A histidine, whose ring can both stack against other side chains and form hydrogen bonds, sits on a helix beside a short strand in the site examined here. The target is a bacterial adenylate cyclase, possibly a single domain of it, and the binder is a 113-residue nanobody. All structures and outcomes below are computational predictions, and none comes from an assay.

Target sequence: MKFLVVDDEKDVEMLFRQKFRKEIRSGAVELEFAFSGQEALDILENTQPPEVMYIFSDINMPGMTGLQLLEKVKEKFPEIQVSMISAYGDTENHDKAMSSGAKEFFIKPIDFNTLRNEVEQMLKEQT

Starting nanobody: DVQLVESGGGLVQPGGSLRLSCAASESISNFNELAWYRQGPGEQRELVAVINSVGNAFYADSVKGRFTISRDNAKNMVYLLMSNLRPEDTAVYYCNRNRYNPWGQGTQVTVSS

Residues are numbered sequentially along each chain, without an antibody numbering scheme. Each variant is compared with the parent sequence, the best design up to that point. The starting nanobody has no reliably modelled position on the target.

## Variant 1: E33S

E33S, in the binder's CDR1, is predicted to impair binding. Serine removes a negative charge and shortens the side chain. Neither version docks reliably, so no contact accounts for the difference.

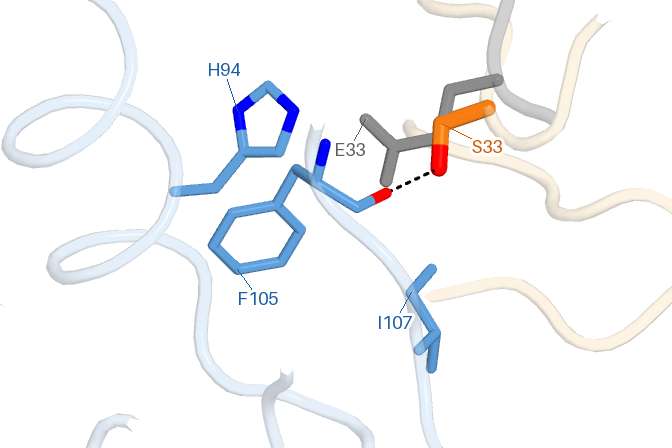
E33S near target H94, F105 and I107, with the old side chain in gray, the new one in orange and target residues in blue. These views use one predicted model apiece and draw its polar contacts as dashes; a bond that most other predictions lack is treated as absent in the text.

## Variant 2: E33I

With E33I, the modelled interaction gets weaker. Isoleucine puts a branched hydrocarbon in place of the acid, and the nanobody's placement remains uncertain.

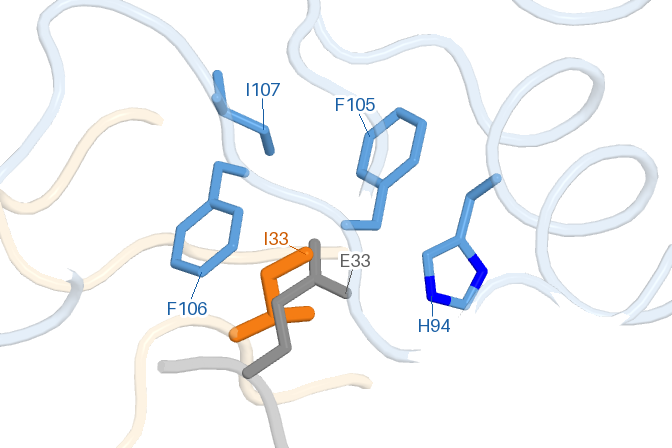
E33I near target H94, F105, F106 and I107.

## Variant 3: N52K

N52K, in CDR2, is inferior by the score. A short, neutral amide becomes a long, positively charged side chain, but there is no dependable complex in which to trace its effect.

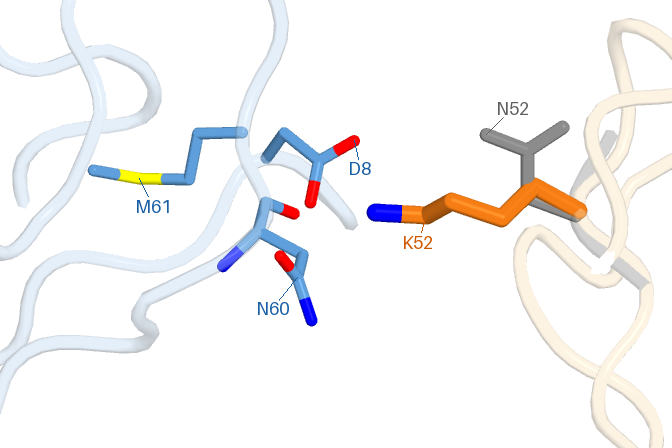
N52K with target D8, N60 and M61, the old binder overlaid on the new pose.

## Variant 4: E33M

The E33M variant is expected to be a weaker binder. Methionine keeps much of glutamate's length and flexibility without its charge. The binding mode is still unresolved.

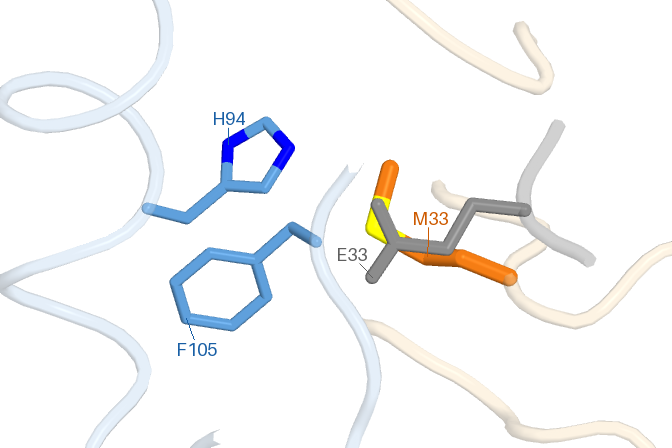
E33M near target H94 and F105.

## Variant 5: F58Y+N98D

F58Y+N98D gives a predicted loss. It adds a hydroxyl to an aromatic ring in CDR2 and a negative charge to CDR3. The two effects cannot be separated, and neither residue has trustworthy contacts.

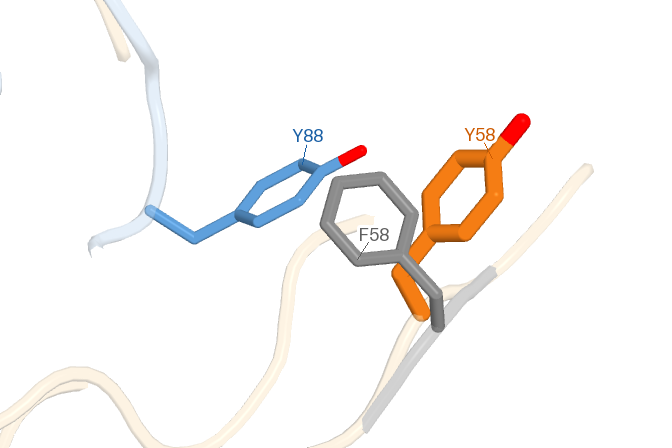
F58Y near target Y88, the old binder overlaid on the new pose.

## Variant 6: N30L+E33S

The CDR1 pair N30L+E33S is predicted to impair binding, again without a settled placement. E33S is already unfavorable alone, so the result says little about leucine at position 30.

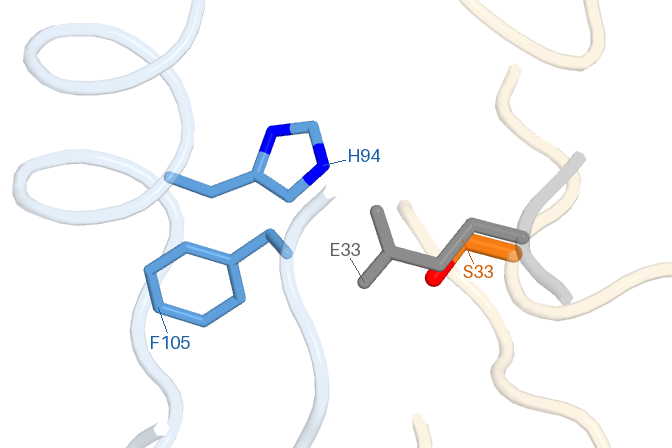
E33S near target H94 and F105.

## Variant 7: E33H

E33H is inferior by the score. Histidine offers a polar ring but, like serine, isoleucine and methionine, yields no well-defined complex. Simply removing the charge at position 33 appears insufficient in the starting sequence.

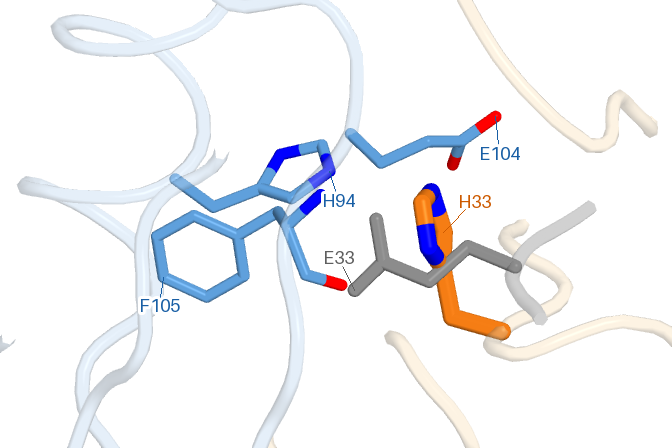
E33H near target H94, E104 and F105.

## Variant 8: V54L

V54L, in CDR2, is predicted to improve binding. The nanobody now adopts a well-defined position, with L54 resting against D111 in a target loop. Leucine is one carbon longer than valine and branches farther from the backbone, which may let it reach the nonpolar part of that aspartate. This single contact may not explain the whole change. V54L enters the parent sequence.

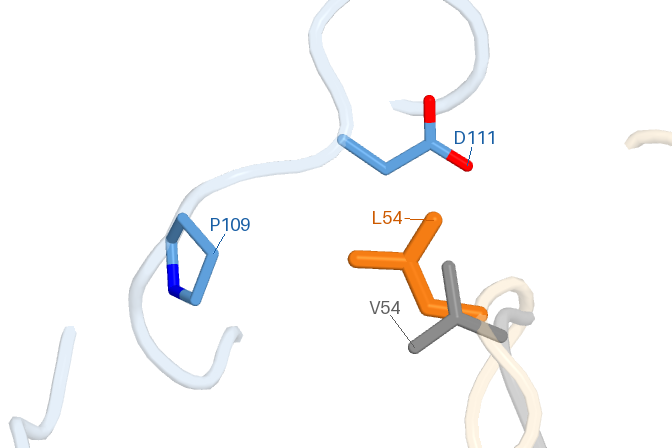
V54L beside target P109 and D111.

## Variant 9: N32H

N32H, in CDR1, brings a large predicted loss. In the parent sequence, N32 hydrogen-bonds to the backbone of target F105 and lies against F106 and T114. With histidine, the complex is no longer reliably placed. A small amide suits the exposed backbone of a strand, and the bulkier ring probably cannot reproduce that geometry.

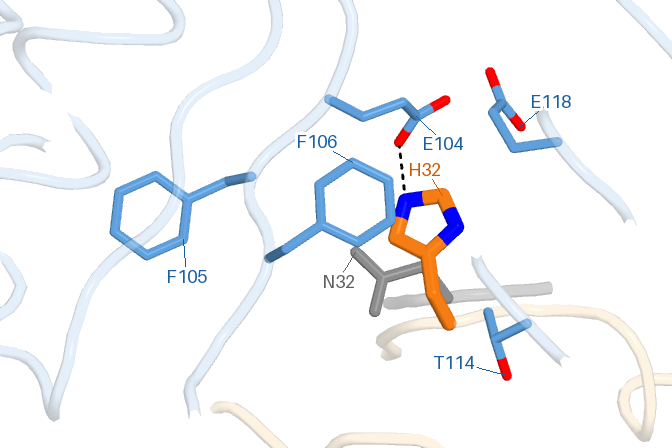
N32H with target E104, F105, F106, T114 and E118.

## Variant 10: N30L+F58Y

With N30L+F58Y, the modelled interaction gets stronger. In CDR1, N30 touches and hydrogen-bonds to target N117, whereas L30 gives up the bond and lies against both N113 and N117. In CDR2, Y58 keeps the phenylalanine's contacts with target G89, D90, T91, H94 and I107 and adds F105. Binder N52 also comes to touch I107.

Broader packing plausibly outweighs the lost bond, although neither substitution can be credited alone. Each appeared earlier in an unfavorable pair, with a different partner and without L54. Both are carried forward.

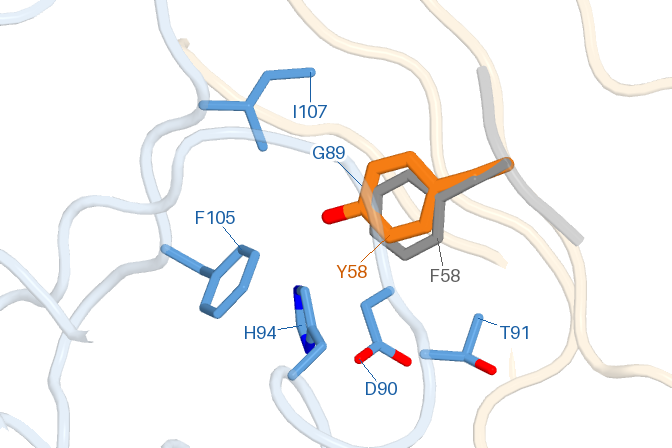
F58Y among target G89, D90, T91, H94, F105 and I107.

## Variant 11: F31P+L54I

The F31P+L54I variant is expected to be a much weaker binder. In the parent, F31 only grazes target T114 and L54 contacts D111; the variant has no dependable placement. Proline could distort CDR1 next to N32, while isoleucine restores the branching near the backbone that valine had at position 54. Either or both could be responsible.

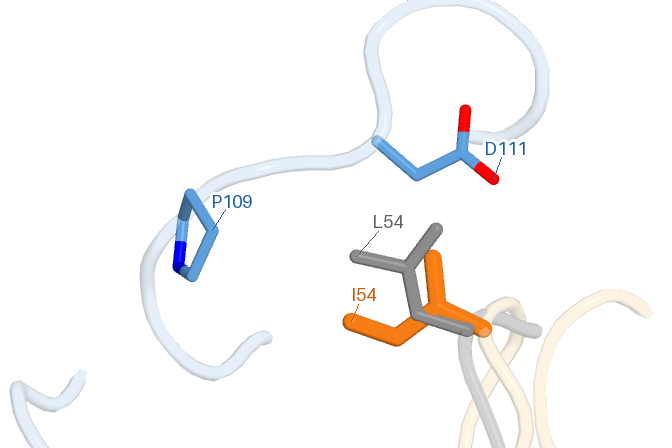
L54I with target P109 and D111, overlaid on the earlier design's pose.

## Variant 12: R97Y+R99F

R97Y+R99F, in CDR3, is far inferior by the score. R97 makes only marginal contact with target E104 and E118. R99 hydrogen-bonds to the backbone of target M98, lies along G101, A102 and K103, and pairs its own backbone with that of K103.

The aromatic replacements leave the docking uncertain. They remove two positive charges near an acidic surface, and phenylalanine cannot supply arginine's side-chain hydrogen bond. These are plausible causes, but the share of each substitution is unknown.

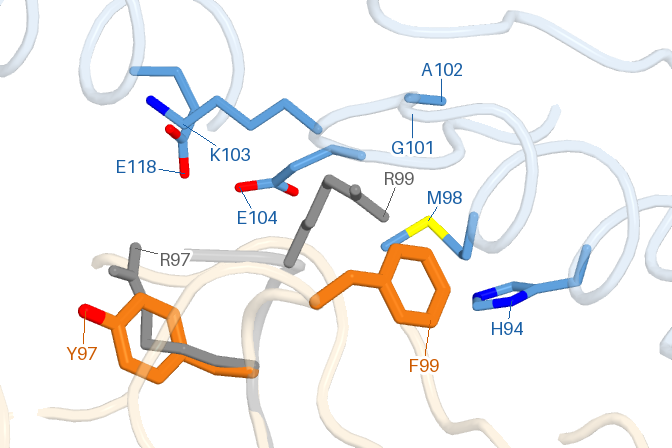
R97Y+R99F with target M98, G101, A102, K103, E104 and E118, overlaid on the earlier design's pose.

## Variant 13: Y58T

Y58T is predicted to impair binding severely. The tyrosine spans target G89, D90, T91, H94, F105 and I107, bridging loop, helix and strand, and the defined binding mode disappears with it. Threonine has a hydroxyl but little reach. Since phenylalanine also covers most of this patch, the aromatic ring is probably the main requirement.

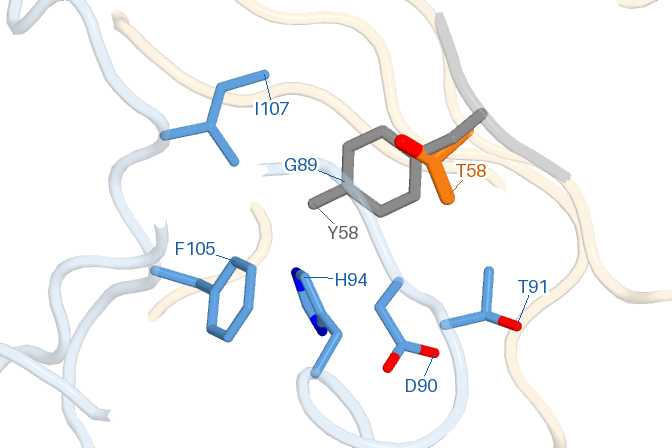
Y58T with target G89, D90, T91, H94, F105 and I107, overlaid on the earlier design's pose.

## Variant 14: S53M

With S53M, in CDR2, the modelled interaction gets much weaker. The serine hydrogen-bonds to target D111, whereas the methionine variant cannot be placed with confidence. Methionine has no hydroxyl to offer the carboxylate, and its length may also crowd the site.

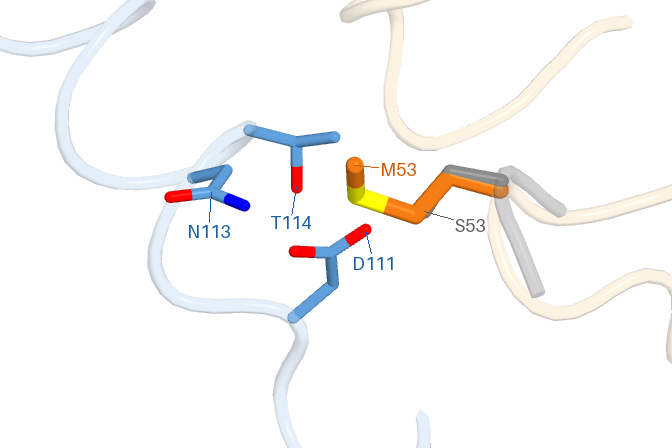
S53M with target D111, N113 and T114, overlaid on the earlier design's pose.

## Variant 15: E33N

E33N yields a predicted gain. E33 hydrogen-bonds to target H94 and lies against F105. N33 instead rests on H94 and forms hydrogen bonds with E104 and the backbone of F105.

The neighbors adjust as well. Binder Y58 gains a hydrogen bond to H94, V50 comes into contact with that histidine, and N32 trades its hydrogen bond to E104 for packing against it. The contacts of binder N52 with I107 and binder R99 with G101 are lost.

The likely advantage is that a short amide can donate hydrogen bonds to the strand while removing a negative charge near E104. Serine, isoleucine, methionine and histidine also remove the charge but lack this amide. They were tested in the starting sequence, however, so the comparison is imperfect. E33N joins the parent sequence.

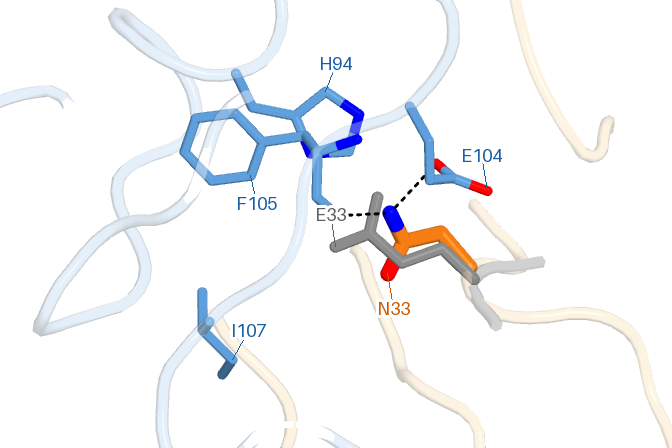
E33N with target H94, E104, F105 and I107.

## Variant 16: N32R

The N32R variant is expected to be a far weaker binder. N32 fits against target E104, F106 and T114 while bonding to the F105 backbone, and arginine leaves no reliable complex. Although acidic target residues lie nearby, this result and N32H together suggest that size and hydrogen-bond geometry matter more here than complementary charge.

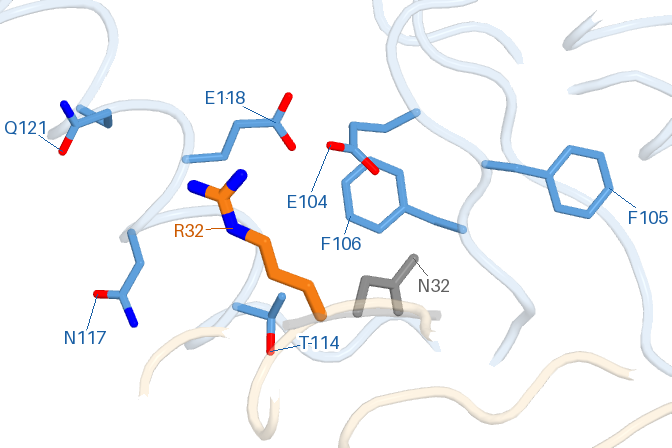
N32R with target E104, F105, F106, T114, N117, E118 and Q121.

## Variant 17: S53V+N98Y

S53V+N98Y produces a large predicted loss. In the current parent, S53 hydrogen-bonds to both target D111 and T114, while binder N98, in CDR3, just brushes target M98. The variant's placement is uncertain. Valine cannot form the serine's side-chain bonds, which is consistent with the S53M result, but the bulky tyrosine may contribute too.

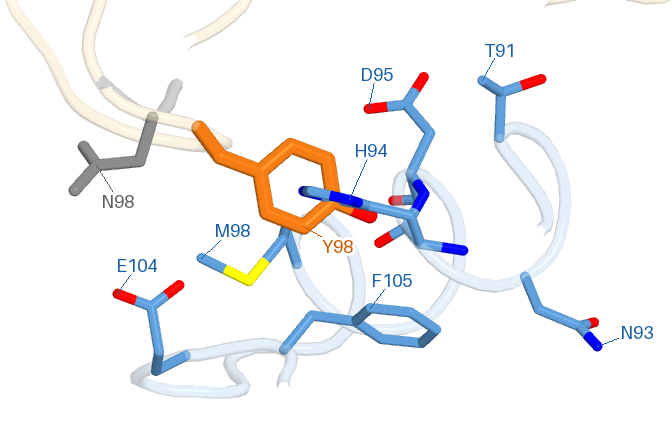
N98Y with target H94, D95, M98, E104 and F105, overlaid on the earlier design's pose.

## Variant 18: S29A

S29A, in CDR1, leaves predicted binding essentially unchanged. Neither serine nor alanine makes persistent contact with the target, so the hydroxyl appears dispensable. The parent sequence is retained.

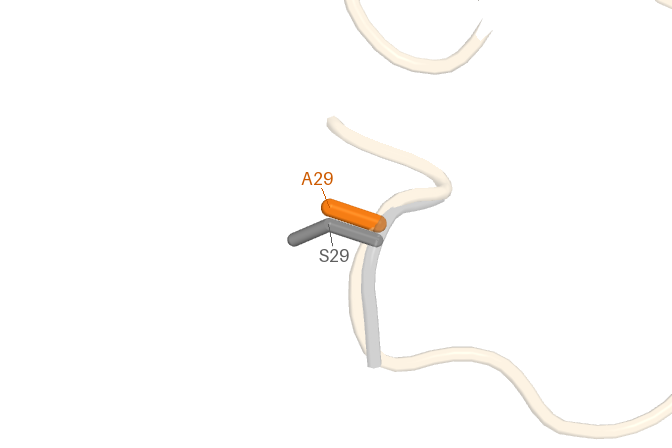
S29A, with no target residue close enough to be drawn.

## The final design and the target's preferences

The best design is variant 15, which carries N30L+E33N+V54L+F58Y. It is far superior to the starting nanobody by the score, and its interface is modelled with confidence.

Final sequence: DVQLVESGGGLVQPGGSLRLSCAASESISLFNNLAWYRQGPGEQRELVAVINSLGNAYYADSVKGRFTISRDNAKNMVYLLMSNLRPEDTAVYYCNRNRYNPWGQGTQVTVSS

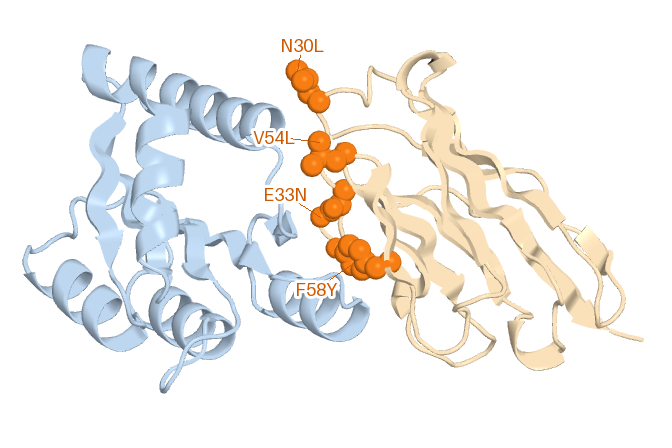
The whole final complex, with the target in pale blue, the binder in pale orange and side chains that differ from the start as orange spheres.

The predictions favor small amides at binder positions 32 and 33, where both hydrogen-bond to the backbone of target F105 and N33 also engages E104. They favor an aromatic ring at 58, covering target G89, D90, T91, H94, F105 and I107, with tyrosine also able to bond to H94. At the loop around target D111, the preferred arrangement is a small hydroxyl at binder position 53, bonding to D111 and T114, beside a leucine at 54 that lies against P109 and D111. Leucine at 30 is retained, but its own contribution is not isolated.

Other binder residues complete the modelled interface. Framework L47 rests on target T91, H94 and D95, and V50 on H94. In the final model, R99 forms a salt bridge with target D95, while Y100 lies on target M98 and bonds to the backbones of M98 and A102. Of these binder positions, only 99 is varied, and only as part of a pair.

The predictions disfavor larger side chains at 32, nonpolar ones at 53 and loss of the ring at 58. On less direct evidence, they also argue against replacing both CDR3 arginines with aromatics and against combining proline at 31 with isoleucine at 54.